The target was UPF0248 protein M1425_2629 from Saccharolobus islandicus.

Target sequence: MKIKDAVNMIRWKYREKIDDYVVIIIDRLTENGLKEISFSEIDDVDNNYLYLKSEENTVIPLHRVLMIKRKSDNALIWKR

Starting minibinder sequence: GDDEEYFTPENRRLAAAFERDQPPRFRRFAAWLVRLLREKLRRGVSARRLREITRRAYRNADPDASEEEAEAMFAYVLARAREQ

Backbone model:
Amino acid sequence: MKIKDAVNMIRWKYREKIDDYVVIIIDRLTENGLKEISFSEIDDVDNNYLYLKSEENTVIPLHRVLMIKRKSDNALIWKR
Amino acid sequence: GDDEEYFTPENRRLAAAFERDQPPRFRRFAAWLVRLLREKLRRGVSARRLREITRRAYRNADPDASEEEAEAMFAYVLARAREQ
Repeated sequence: MKIKDAVNMIRWKYREKIDDYVVIIIDRLTENGLKEISFSEIDDVDNNYLYLKSEENTVIPLHRVLMIKRKSDNALIWKR
Repeated sequence: GDDEEYFTPENRRLAAAFERDQPPRFRRFAAWLVRLLREKLRRGVSARRLREITRRAYRNADPDASEEEAEAMFAYVLARAREQ
């Protein structure tokens, strides 16, 4: 399953609990090279970018997304 | 001075060049930026702050972009955001 489809599926299926889901991205500025972004911060997704809500003022290239996890049980939902 | 320093003839040329030459993958990104800047313009955010926001977002979208490309993107998006 492509990352765009996984993101859209989660936003639809788990919309009532969206705060429990995060994307993990590559981020060279952190100590471990990874960063969590809450699904509640996601505005939209296309074939190239994850668009964040206006308060974030940015997008994330999809190739930087490594995995999607559920916070409540640390389940791996999707991985690259 | 302020907002008007970004509505020069040179910036109009940069915006036109960007529109002609932009990679297709940036069409949705540019549209998203236009919507973002329109919202911020309604809230009174200065063009200088909008430039900072746009250039940072563009660098995230394309880390290899030159300063000229980033400025052209800003000129294009700002012009479109000011159109009603």

Every structure and every effect on binding described here was predicted by computation, not measured.

K40L was predicted to make the binder stick to the target far less tightly. In the parent, here the starting design, Lys40 on helix 3 hydrogen-bonded to target Asn57. Leucine has no polar group to make that bond, a plausible cause of the loss, although the variant could not be placed reliably on the target.

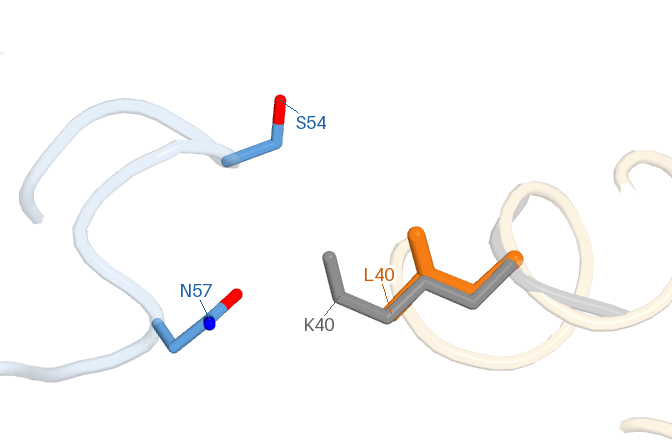
K40L, laid onto the parent's pose near target Ser54 and Asn57, with the old side chain gray, the new one orange and target residues blue. The close-ups each come from a single predicted structure, whose polar contacts are dashed; a bond that most other predictions lack is treated as absent in the text.

Variant R25K+F29Y had decreased computed affinity relative to the parent. On helix 3, Arg25 had only grazed target Asn48 and Tyr49, while Phe29 lay against target Tyr49 and Val59 and made a backbone hydrogen bond to target Tyr51. An added hydroxyl may suit that greasy patch poorly, but the new binding mode was uncertain and neither mutation was tested alone.

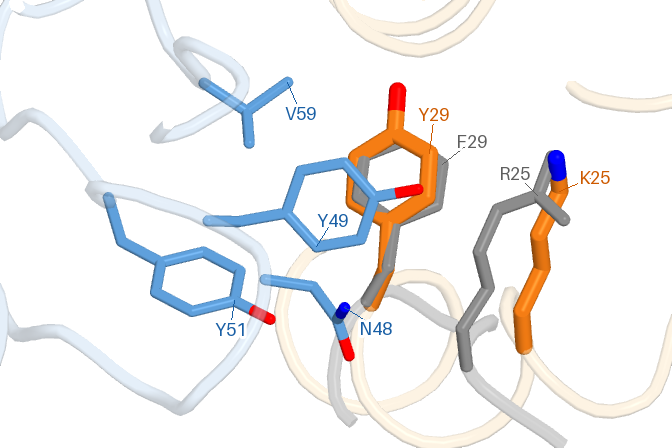
R25K+F29Y with target Asn48, Tyr49, Tyr51 and Val59.

Predicted affinity for the K40R variant went down. Arginine kept the positive charge of binder Lys40, so charge alone seemed insufficient. Its broad guanidinium group may fit beside target Asn57 less well than a compact amine, though there was no dependable model of the complex to check.

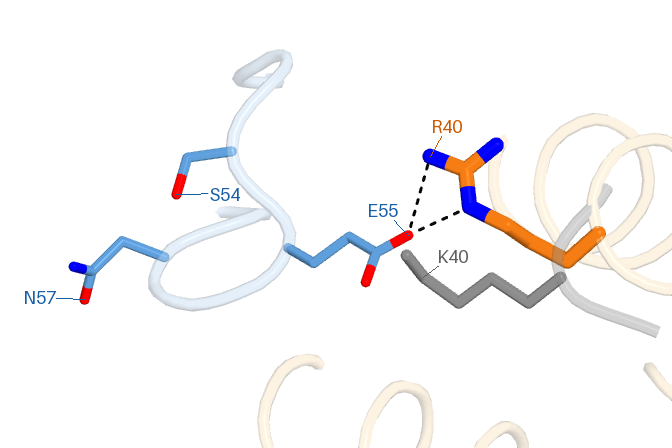
K40R with target Ser54, Glu55 and Asn57.

Put simply, R25D made the binder stick less tightly in the prediction. A long cation at the edge of target Asn48 and Tyr49 became a short anion. Repulsion from this acidic face of the target was one possibility, but the light original contacts explained little and the new ones were unresolved.

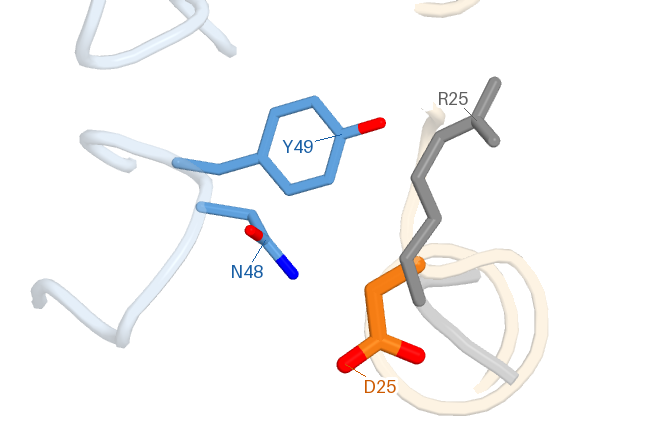
R25D with target Asn48 and Tyr49.

With W32F on the binder, modelled affinity decreased relative to the parent. Trp32, on helix 3, had spread across target Tyr51, Thr58 and Val59. The variant's placement was unclear, but a smaller ring would probably cover less of that strand surface, and it lacks the indole NH.

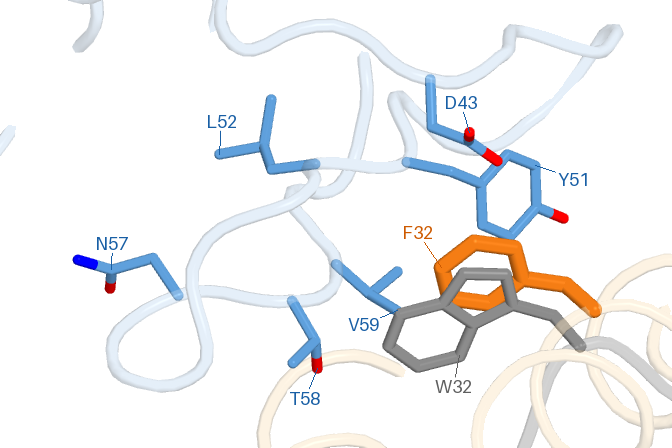
W32F with target Asp43, Tyr51, Thr58 and Val59.

Predicted affinity for the F29R+K40T variant went down sharply, and no trustworthy complex emerged. Binder position 29 now carried a charge where a ring had met target Tyr49 and Val59, and threonine at binder position 40 was probably too short to reach target Asn57. Either mutation could have done the damage.

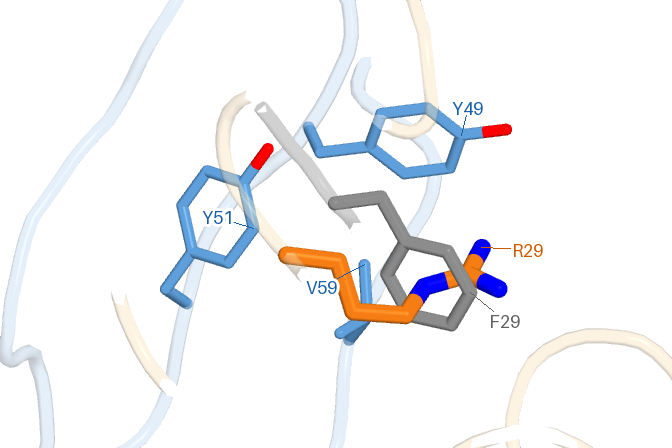
F29R with target Tyr49, Tyr51 and Val59.

R25W was expected to loosen the binder's hold on the target. Binder Arg25 had lain just within reach of target Asn48 and Tyr49, where an indole might in principle stack with the tyrosine. No well-defined arrangement supported that, and aromatic bulk, like negative charge, appeared a poor replacement for this arginine.

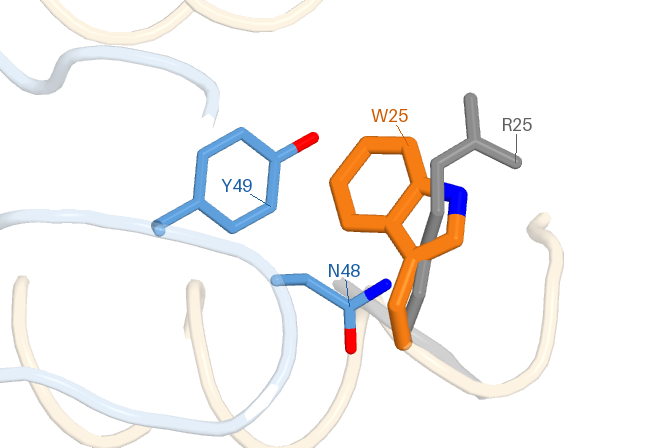
R25W with target Asn48 and Tyr49.

Variant E39P+I53V showed decreased predicted affinity, with an uncertain binding geometry. Binder Glu39 had only brushed target Ser54, while Ile53 on helix 4 rested against target Asn57. Proline may have distorted helix 3 and valine may have loosened the packing, but the two effects could not be separated. The starting design remained the parent.

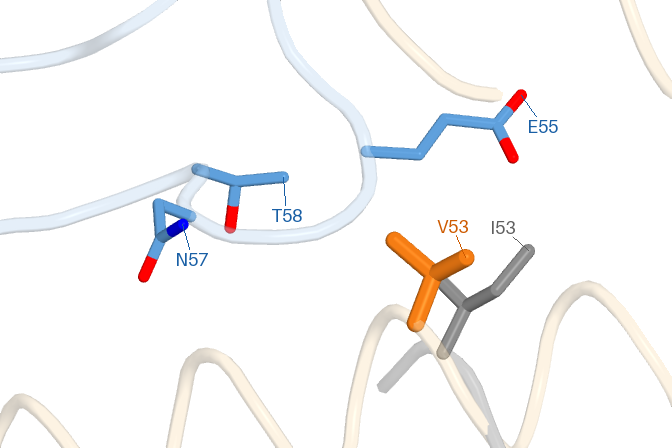
I53V with target Glu55, Asn57 and Thr58.

Predicted affinity for the F29L+L36V variant went up. Binder Leu29 kept the backbone hydrogen bond to target Tyr51 and the contact with Val59, but leaned on Tyr51 instead of Tyr49. Further along helix 3, Val36 gave up the contact that leucine had made with target Ser54, and binder Trp32 gained a hydrogen bond to target Asp43. The smaller side chains may have let the helix settle better against the target's strands, though neither could be credited alone. Both mutations were carried forward.

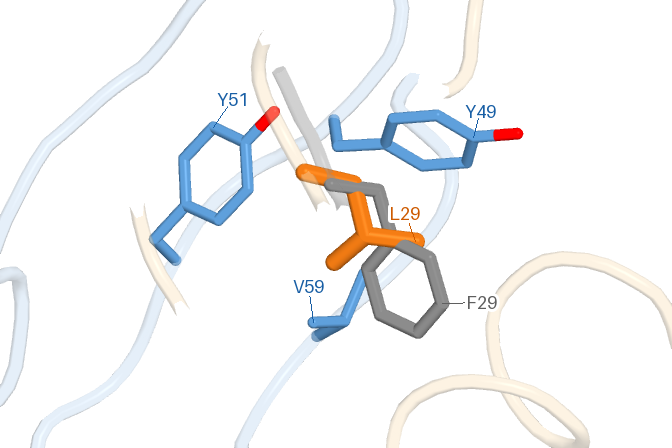
F29L with target Tyr49, Tyr51 and Val59.

Put simply, R28G made the binder stick more tightly in the model. Arg28 on helix 3 had formed a salt bridge with target Asp44 and lain against Asp46, whereas glycine only skimmed target Asp46 and Tyr51. However, binder Arg35 now paired with target Asp44. Removing one arginine apparently freed the carboxylate for a better-placed one, two helical turns along. This variant became the parent.

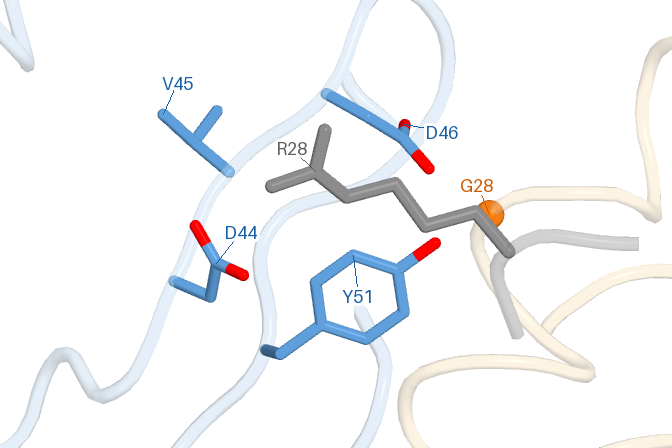
R28G with target Asp44, Val45, Asp46 and Tyr51.

With G28P+K40R on the binder, computed affinity decreased relative to the new parent. Binder Pro28 touched target Asp46, and binder Arg40 traded the hydrogen bond to target Asn57 for packing and a salt bridge with Glu55. K40R had already been unfavorable alone, suggesting that the trade was a poor one, and proline may also have strained the helix.

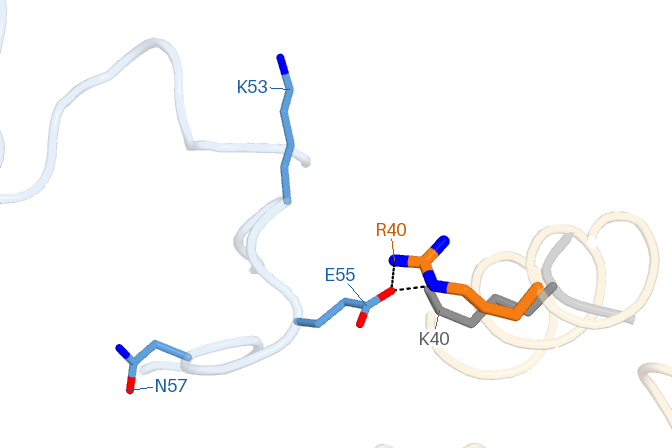
K40R with target Lys53, Glu55 and Asn57.

Predicted affinity for the G28K+R56H variant fell steeply. Binder Lys28 contacted target Asp46 and Tyr51 and formed a salt bridge with Asp44, while binder Arg35 lost its own, consistent with competition for one carboxylate. On helix 4, Arg56 had paired with target Glu56, but histidine made only glancing contact with target Thr58. Both lost pairings may have contributed.

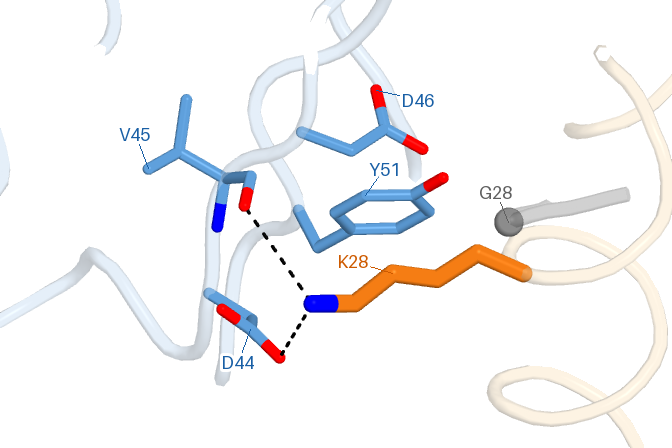
G28K with target Asp44, Val45, Asp46 and Tyr51.

R25T+A61I was predicted to make the binder stick much less tightly, and left its position on the target in doubt. Ala61 on helix 4 had sat against target Tyr49 and made a backbone hydrogen bond to it, a close approach that branched isoleucine might obstruct. Losing binder Arg25, near target Asn48 and Tyr49, had been costly before and could also have mattered.

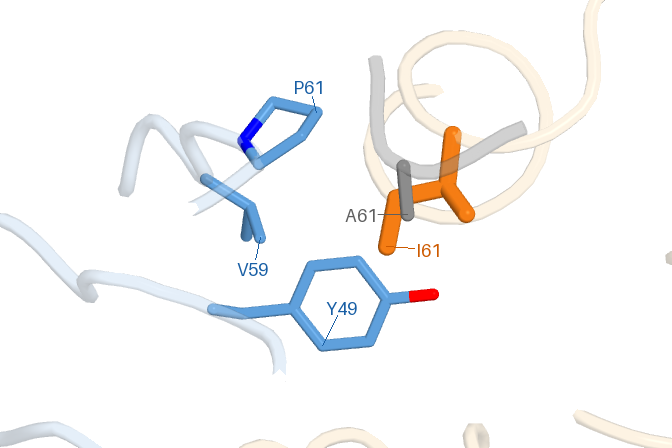
A61I with target Tyr49, Val59 and Pro61.

Variant L37D had increased modelled affinity relative to the parent. Leu37 on helix 3 had made no lasting contact with the target, but aspartate hydrogen-bonded to target Asn57. Elsewhere, binder Leu29 gained contact with target Tyr49, binder Leu33 met target Asn57, and binder Lys40 bonded to the backbone of target Ser54. A short hydrogen-bond acceptor suits an asparagine amide, and securing that loop may have drawn the neighboring surfaces together. The mutation was kept in the parent.

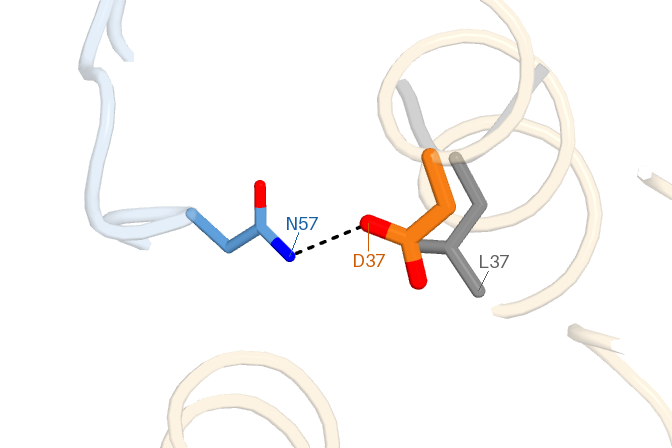
L37D with target Asn57.

Predicted affinity for the I53N variant went down. Like isoleucine, binder Asn53 lay against target Glu56 and Asn57. It also bonded to the backbone of target Glu55, as binder Lys40 now did, while binder Arg56 gained packing and a backbone bond with target Glu56. However, target Asn57 lost its hydrogen bond with binder Thr54 and its contact with binder Ala57. Enclosing that asparagine seemed to matter more than adding bonds nearby.

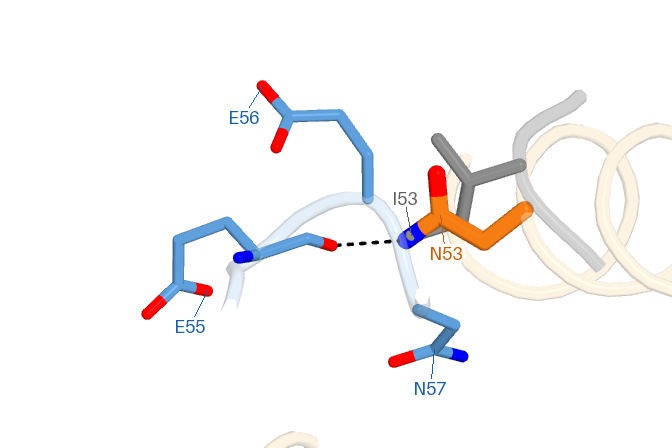
I53N with target Glu55, Glu56 and Asn57.

In short, W32Y weakened the binder's predicted grip. Binder Tyr32 kept the hydrogen bond to target Asp43 and the contact with Tyr51, but its other packing moved from target Asn57 and Val59 to Asp43 and Asp44. Binder Leu29 also stopped packing against target Tyr51. As with phenylalanine, a single ring appeared unable to span the surface that the indole covered.

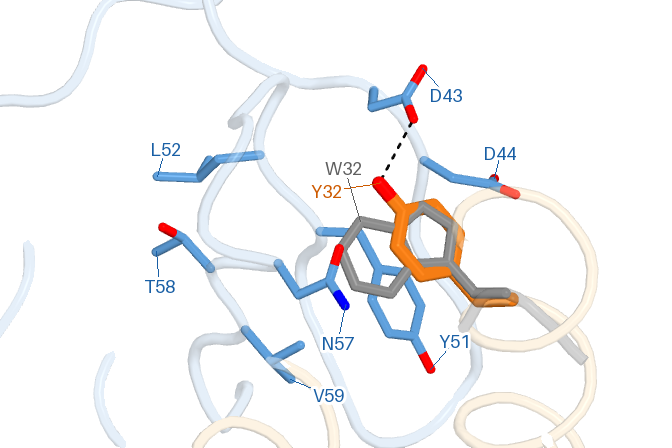
W32Y with target Asp43, Asp44, Tyr51, Asn57 and Val59.

With R25N+V36N on the binder, computed affinity decreased greatly relative to the parent. Both positions had been marginal to the interface. Now binder Asn25 made a backbone hydrogen bond with target Asn48 and binder Asn36 bonded to target Asn57, but the backbone bond between binder Ala61 and target Tyr49 disappeared. The binder may have shifted, although the contacts did not fully explain so large a loss.

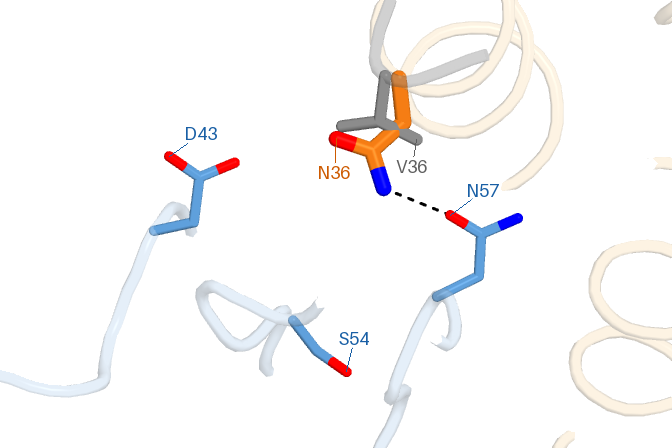
V36N with target Asp43, Ser54 and Asn57.

Predicted affinity for the I53L variant stayed about the same. Binder Leu53 preserved the packing against target Glu56 and Asn57. Hydrogen bonds from binder Lys40 to the target Ser54 backbone and from binder Thr54 to target Asn57 were lost at no clear cost, suggesting that a nonpolar side chain of this size mattered more than those bonds. The parent kept Ile53.

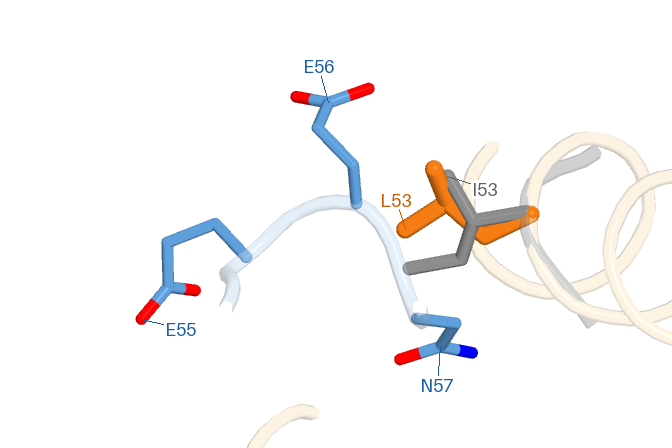
I53L with target Glu55, Glu56 and Asn57.

F26M+W32Q was computed to make the binder stick far less tightly, and gave no reliable bound structure. Phe26 on helix 3 had rested on target Tyr49, while binder Trp32 bonded to target Asp43 and covered Tyr51, Asn57 and Val59. Replacing both rings with flexible chains probably removed much of the central packing, though each mutation's share was unknown.

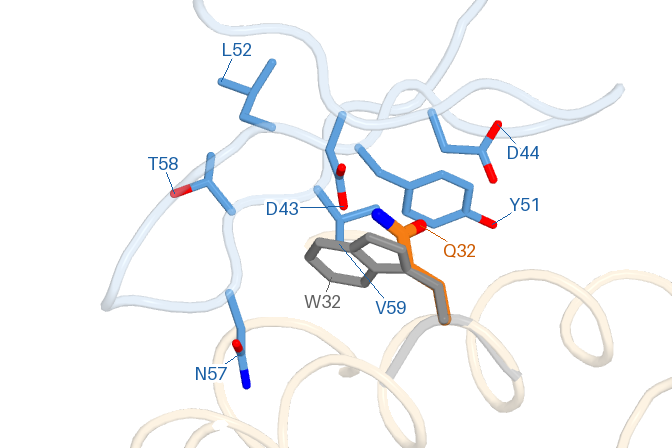
W32Q, laid onto the parent's pose near target Asp43, Tyr51, Asn57 and Val59.

The best design overall carried R28G+F29L+L36V+L37D. Its predicted binding was far better than that of the starting design, and its interface was modelled with confidence.

Final sequence: GDDEEYFTPENRRLAAAFERDQPPRFRGLAAWLVRVDREKLRRGVSARRLREITRRAYRNADPDASEEEAEAMFAYVLARAREQ

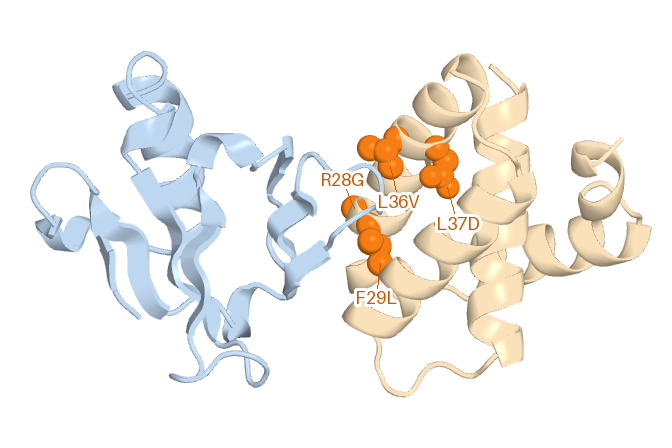
The whole final complex, with the target pale blue, the binder pale orange and side chains that differ from the start as orange spheres.

The predictions favored a binder that laid a nonpolar patch on target Tyr49, Tyr51 and Val59. Binder Phe26, Leu29, Trp32 and a small Ala61 supplied it, with Leu29 favored in combination with Val36. Tryptophan at position 32 outperformed both smaller aromatics, apparently by combining broad coverage with the ability to bond to target Asp43.

They also favored surrounding target Asn57, with binder Asp37 and Lys40 as hydrogen-bond partners, isoleucine or leucine at binder position 53, and binder Leu33, Thr54 and Ala57 alongside. Around the rim, binder arginines met target acids: Arg35 with Asp44, Arg43 with Glu55, and Arg49 and Arg56 with Glu56. Glycine at binder position 28 seemed to leave room for the first of these pairs.

On the binder, the predictions disfavored replacing Arg25, Trp32 or Lys40, placing a competing cation at position 28, or putting asparagine at position 53. Prolines in helix 3, polar groups at position 29 and bulk at position 61 were also suspect, though tested only alongside other mutations. Extra hydrogen bonds or salt bridges did not improve predicted binding when they displaced the contacts around target Tyr49 and Asn57.